The target was a DUF2846 domain-containing protein from Aquabacterium sp., possibly a single domain of it, and the binder was a nanobody.

Target sequence: MRRLASRTDSGRIVVVRGQWGDLRGVAEPLLGGEPLQQMIPYSAFAVDVPAGRHQLSTGTDSTAATVDVAAGSVVAVELRRRLDTRDAYDVVPLGRQEAQTLMQGIRVLGLFDRTAPAAGGPRL

Starting nanobody: QVQLQESGGGLVQAGGSLRLSCAASGSGFSIIFMGWYRQAPGKEREQVAGILSSGNTNYADSVKGRFTISRDNDTVYLQMNSLKPEDTAVYYCAAAFVSRYNPYRFLVYWGQGTQVTVSS

The predicted pose of the binder on its target:
Amino acid sequence: MRRLASRTDSGRIVVVRGQWGDLRGVAEPLLGGEPLQQMIPYSAFAVDVPAGRHQLSTGTDSTAATVDVAAGSVVAVELRRRLDTRDAYDVVPLGRQEAQTLMQGIRVLGLFDRTAPAAGGPRL
Amino acid sequence: QVQLQESGGGLVQAGGSLRLSCAASGSGFSIIFMGWYRQAPGKEREQVAGILSSGNTNYADSVKGRFTISRDNDTVYLQMNSLKPEDTAVYYCAAAFVSRYNPYRFLVYWGQGTQVTVSS
Repeated sequence: MRRLASRTDSGRIVVVRGQWGDLRGVAEPLLGGEPLQQMIPYSAFAVDVPAGRHQLSTGTDSTAATVDVAAGSVVAVELRRRLDTRDAYDVVPLGRQEAQTLMQGIRVLGLFDRTAPAAGGPRL
Repeated sequence: QVQLQESGGGLVQAGGSLRLSCAASGSGFSIIFMGWYRQAPGKEREQVAGILSSGNTNYADSVKGRFTISRDNDTVYLQMNSLKPEDTAVYYCAAAFVSRYNPYRFLVYWGQGTQVTVSS
């Protein structure tokens, strides 16, 4: 385990792609419009973020989700394939038990860090 | 580099049983998922059963309690019991692989399909 201890001003988002029958190619979630981690089917990753509100999407604005992340907390979301449109995913918040169930047997891609916008550096 | 070889279809009377098998072969890849799909005439292909490399399984509601998916190394089986005429379809094996050398290289292979016909 990489030693990225939880900070008092950060939390963790777990992104899961575990929908049964979804064998399409790579899906790419965006955090505030910036790419996170490309995901193969049946995979997950975690990302540490500053505490607060975050926007997650898959490149279309119709399914973006607001994720409230408290300091020291873990919040899970699923990329759920849409049934009614092209190659798009909804970002669906998961409860704790739903996330635990969905994570069984899931390949973990890694833990990533988006908590430090570089000291003094402009983020924009 | 990756190949799927499936067998086990046929004609069976309602209430009967069949066992499908699908062997995967290839080097340089890890299997992350194997499963069975089916397509009846005039219908869309649907997932019947799937199994992850962890052993975790899932089934379509229409087959729960009647069908069992299992895996032995790189071979997946579908035991189909209490077959009904509505189970008549072409059954396809599918497998998803990730490259050992490039974790973002992802491949899905489909079998040629095997006909299952359940007579009433």

All structures and effects on binding were computed, not measured, and reflect a prediction model's judgment of the interface. Numbering is sequential along each chain rather than by an antibody scheme, and residues are the nanobody's unless marked as the target's.

In the starting model, F33 of CDR1, L52 and N58 of CDR2, and framework Q47 gathered around target W20. F33 and L52 also met target Y42, while F33, framework Y37 and V108 of CDR3 lay against target L23. CDR2 extended to target Q104 and G105, and CDR3 to target G25, Q37, I40 and P41.

## Mutant 1: N58G

N58 in CDR2 rested against target W20. With glycine there, the design ranked far worse than the start and could not be placed reliably on the target. Lost packing or a looser backbone may have been responsible.

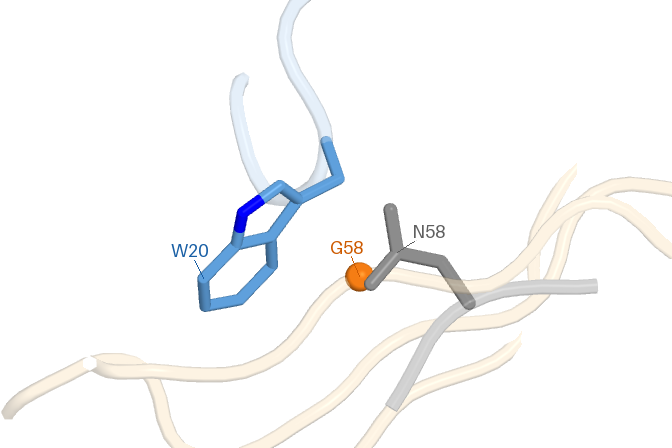
N58G beside target W20, with the old side chain in gray, the new residue in orange and the target in blue. These views use one predicted model apiece and draw its polar contacts as dashes; the text goes by what most predictions agree on, which may be fewer bonds.

## Mutant 2: F106L

F106 in CDR3 touched target G25, I40 and P41. Leucine left computed binding about level, and the start remained the best design so far. It still reached target I40 and P41, suggesting that this patch did not need a ring.

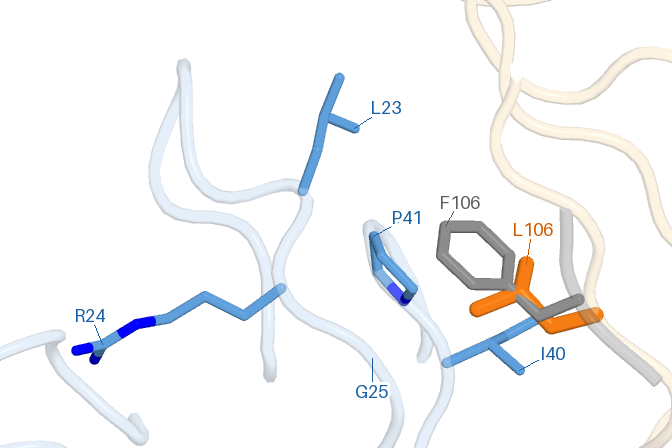
F106L with target L23, R24, G25, I40 and P41.

## Mutant 3: L52S

L52 in CDR2 lay against target W20 and Y42. Serine was strongly disfavored by the calculation. No dependable pose emerged, plausibly because a small polar side chain could not cover the two aromatic rings.

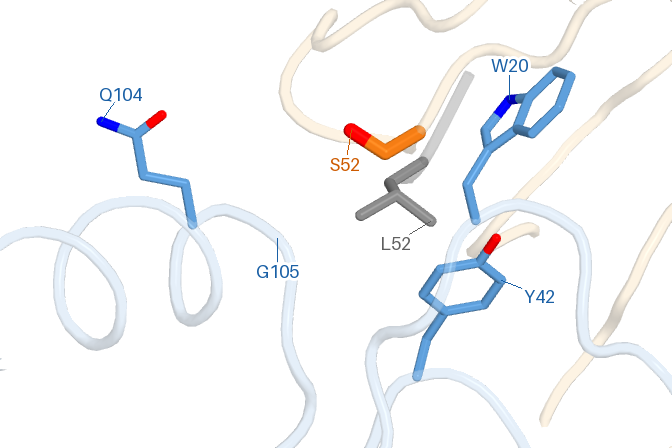
L52S with target W20, Y42, Q104 and G105.

## Mutant 4: F33S

F33 in CDR1 contacted target W20, L23 and Y42 at once. The serine mutant was predicted to bind far more weakly than the start. Its placement was uncertain, and removing the ring probably left a hole in this hydrophobic cluster.

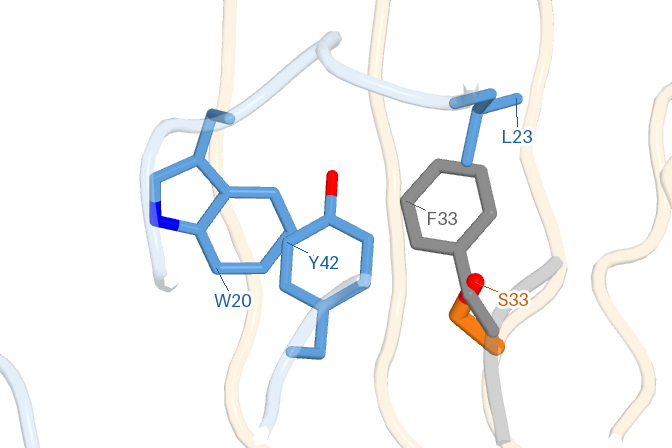
F33S laid onto the earlier design's pose, with target W20, L23 and Y42.

## Mutant 5: F33K/L107G

Lysine replaced the ring facing target W20, L23 and Y42, and glycine replaced L107, a CDR3 residue without a consistent target contact. Computed binding fell far below that of the start, with no reliable pose. Burying a charge could explain this, though a more flexible CDR3 may have contributed.

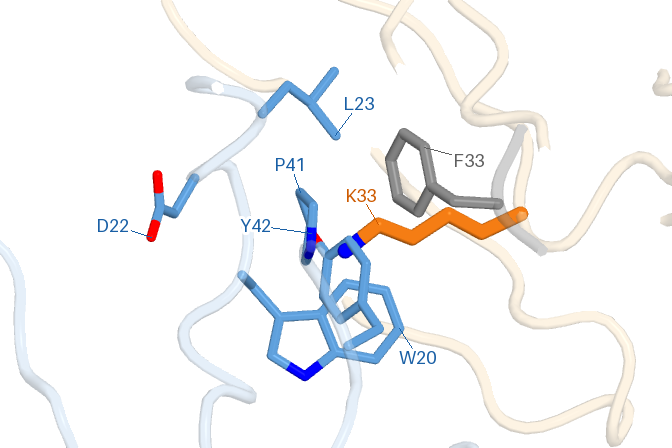
F33K laid onto the earlier design's pose, with target W20, D22, L23, P41 and Y42.

## Mutant 6: N56H

N56 in CDR2 hydrogen-bonded to the backbone of target Q104. Histidine ranked about even with the start and was not kept. It leaned on target Q104 and G105, so packing may have offset the lost bond.

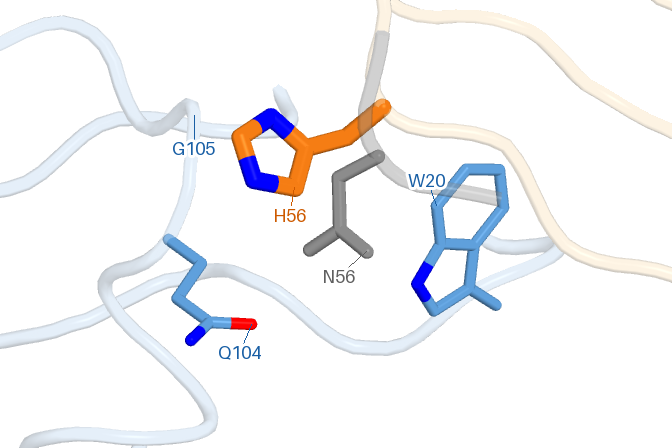
N56H with target W20, Q104 and G105.

## Mutant 7: F33L

Leucine took the place of F33 against target W20, L23 and Y42. The calculation disfavored it relative to the start and left the pose uncertain. The penalty was smaller than for serine, suggesting that hydrophobicity helped but could not replace a broad, flat ring.

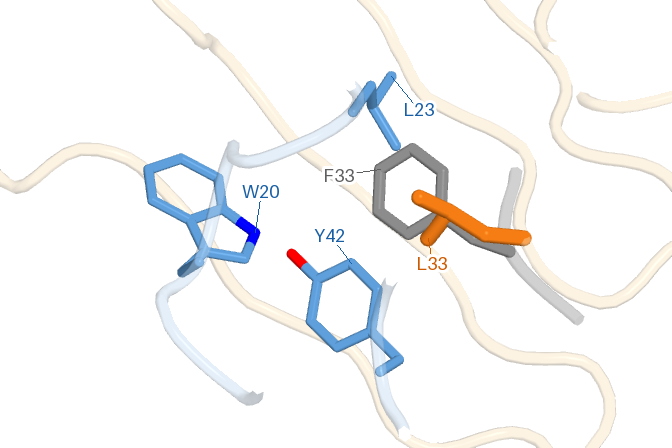
F33L with target W20, L23 and Y42.

## Mutant 8: V108P

V108 in CDR3 sat against target L23. Predicted binding was essentially unchanged by proline, so the start stayed in place. P108 only grazed target L23, and Y104 lost its hydrogen bond to target Q37. New contacts, from Q47 to target G21 and from framework W110 to target L23, perhaps compensated.

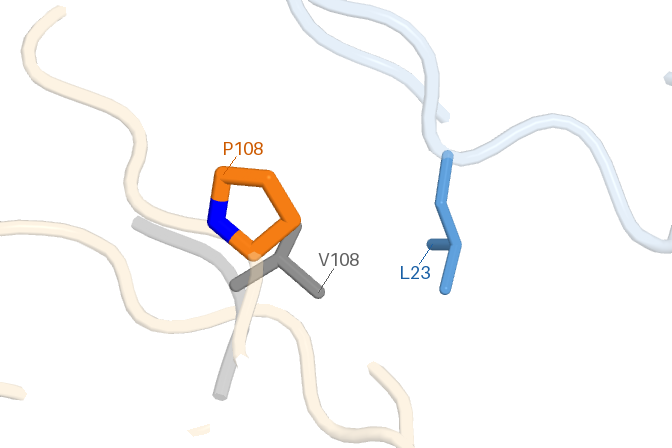
V108P beside target L23.

## Mutant 9: F33Y

This mutation added a hydroxyl to the ring contacting target W20, L23 and Y42. The mutant was predicted to bind more tightly and became the best design so far. Y33 kept all three partners, while Q47 gained packing against target G21 and W110 against target L23. Tyrosine may have seated the interface better, but those two gains had also appeared with V108P without net benefit.

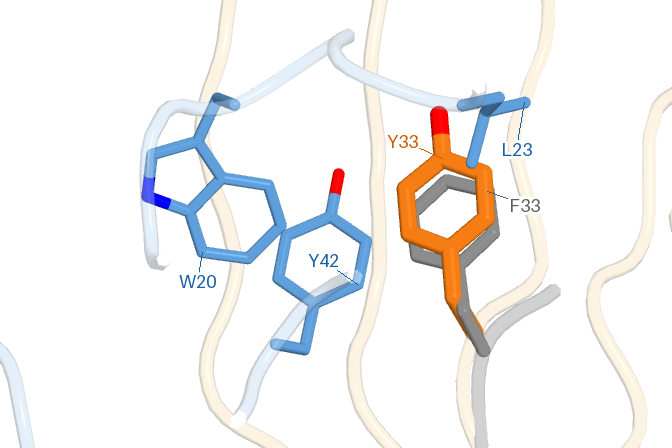
F33Y with target W20, L23 and Y42.

## Mutant 10: A96V

A96 in CDR3 made only glancing contact with target L23. Computed binding went up with valine, which was carried forward alongside F33Y. V96 still just brushed target L23, and Y37 lost a hydrogen bond to the backbone of target G21, so the contacts did not explain the gain.

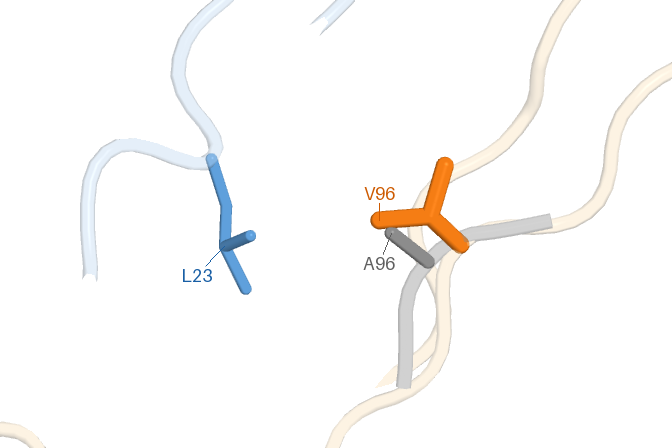
A96V beside target L23.

## Mutant 11: Y33L/V96L

Leucines replaced Y33, which met target W20, L23 and Y42, and V96, at the edge of target L23. The pair ranked worse than the best design so far and was dropped. L96 reached target P41, but L33 held only target W20 and Y42. Q47 lost its hydrogen bond to target G21, and S54 its contact with target G105. The result echoed F33L, although L96 may have shared the cost.

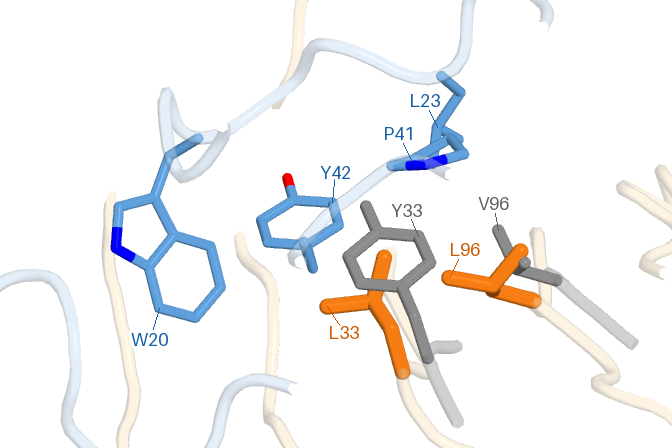
Y33L/V96L with target W20, L23, P41 and Y42.

## Mutant 12: S53D

S53 in CDR2 had no lasting contact with the target. Aspartate was favored by the calculation and joined F33Y/A96V in the best design so far. D53 formed a salt bridge with target R107, while F106 lost touch with target G25. Pairing opposite charges beside the hydrophobic cluster was the likely benefit.

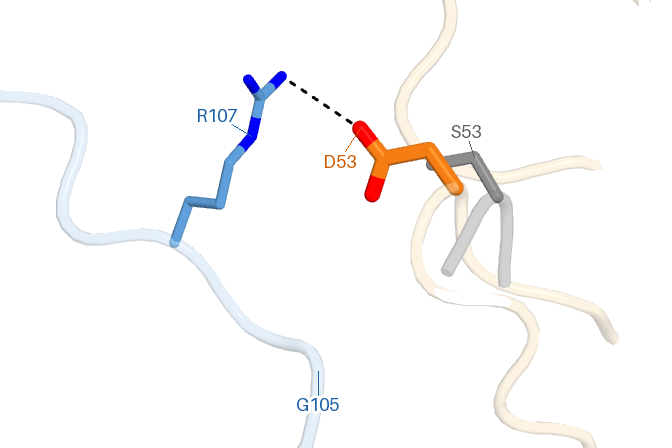
S53D with target G105 and R107.

## Mutant 13: L52I/D53A

L52 now touched target W20, Y42 and G105, and D53 paired with target R107. Changing both sent computed binding sharply down, and neither mutation was kept. I52 retained target W20 and Y42, but A53 merely skimmed target G105 and the salt bridge was gone. Y37 lost contact with target G21, while V98 gained one with target R107. The missing charge, isoleucine's different branching, or both could have been responsible.

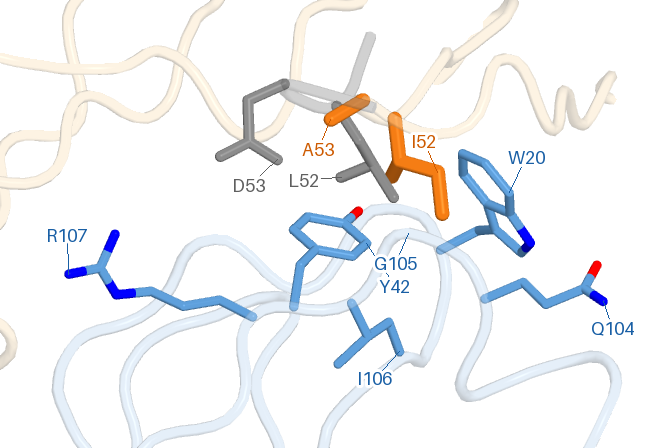
L52I/D53A with target W20, Y42, Q104, G105, I106 and R107.

## Mutant 14: D53S/V108I

D53, the partner of target R107, reverted to serine, and V108, against target L23 and P41, became isoleucine. The mutant roughly tied with the best design so far and was not adopted. S53 scarcely reached target R107, and I108 kept both contacts. Either isoleucine made up for the salt bridge, or the bridge mattered less than S53D had suggested.

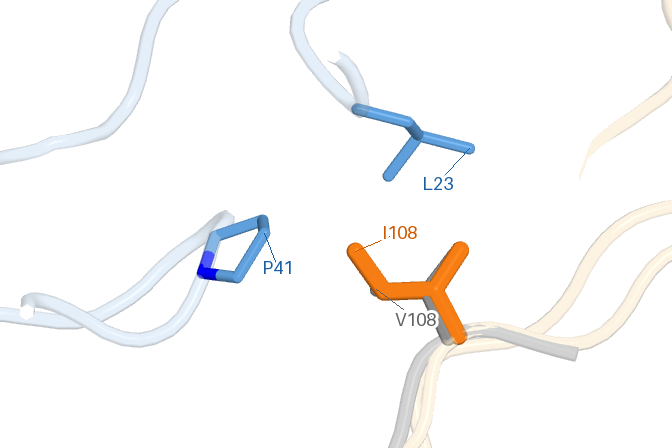
V108I with target L23 and P41.

## Mutant 15: T57A/F106G

T57 in CDR2 lightly touched target W20, and F106 by now lay along target Q38, M39, I40 and P41. The double mutant ranked better and became the best design so far. A57 stayed marginal to target W20, G106 only brushed target I40, and I32 in CDR1 gained contact with target Y42. Removing bulk may have let the nanobody settle differently, but neither mutation was tried alone.

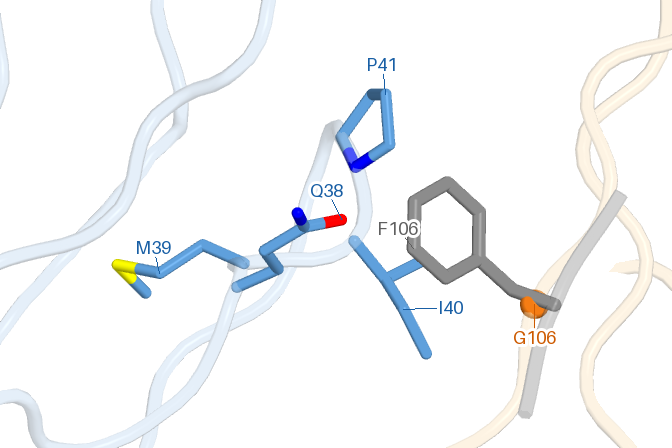
F106G with target Q38, M39, I40 and P41.

## Mutant 16: Y33A/L52F

Y33 and L52 shared target W20 and Y42, the former also touching target L23 and the latter target G105. With alanine and phenylalanine in their places, predicted binding was far weaker, and the mutant was dropped. No trustworthy pose remained. A ring at 52 apparently could not stand in for one at 33, and may itself have crowded the site.

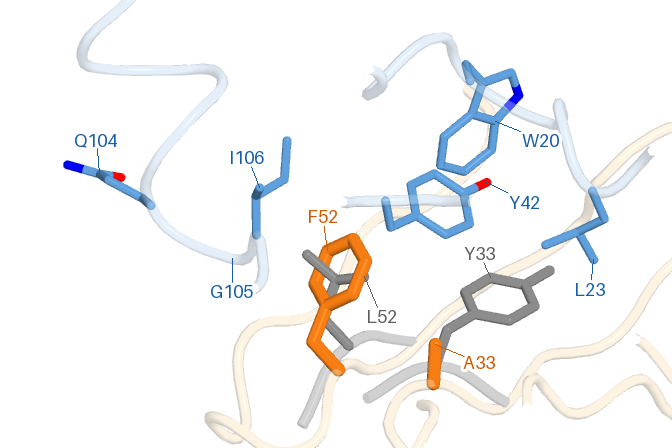
Y33A/L52F with target W20, L23, Y42, Q104, G105 and I106.

## The final design and what the target wants

The overall best was mutant 15, carrying F33Y/S53D/T57A/A96V/F106G. It ranked far better than the start, and its interface was predicted with confidence.

Final nanobody: QVQLQESGGGLVQAGGSLRLSCAASGSGFSIIYMGWYRQAPGKEREQVAGILDSGNANYADSVKGRFTISRDNDTVYLQMNSLKPEDTAVYYCAAVFVSRYNPYRGLVYWGQGTQVTVSS

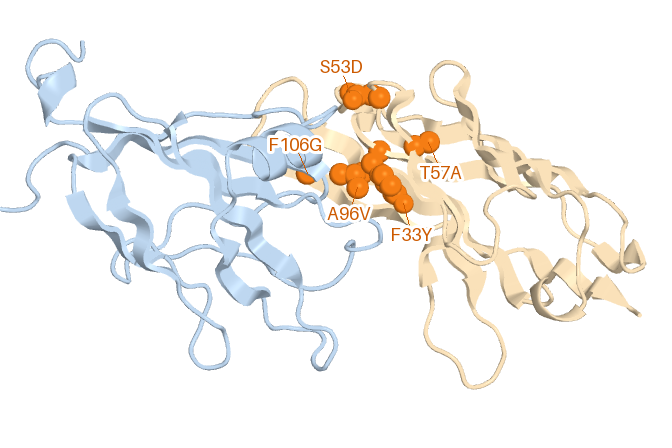
The final complex, with the target in pale blue, the nanobody in pale orange and side chains that differ from the start as orange spheres.

The predictions favor a binder that closely covers target W20, L23 and Y42. That means an aromatic ring at 33, preferably tyrosine, with leucine at 52 and asparagine retained at 58. In the final model, framework Y37, Q47 and W110 surrounded this core, with Q47 hydrogen-bonding to target Y42 and the backbone of target G21.

Around the core, the calculations favor valine at 96, which ended up against target P41, and, less certainly, an acidic residue at 53 facing target R107. Small residues at 57 and 106 are favored as a pair, and positions 56 and 108 appear tolerant. The changes to avoid, as predicted, are a non-aromatic residue at 33, serine at 52, glycine at 58, and the combination of isoleucine at 52 with alanine at 53.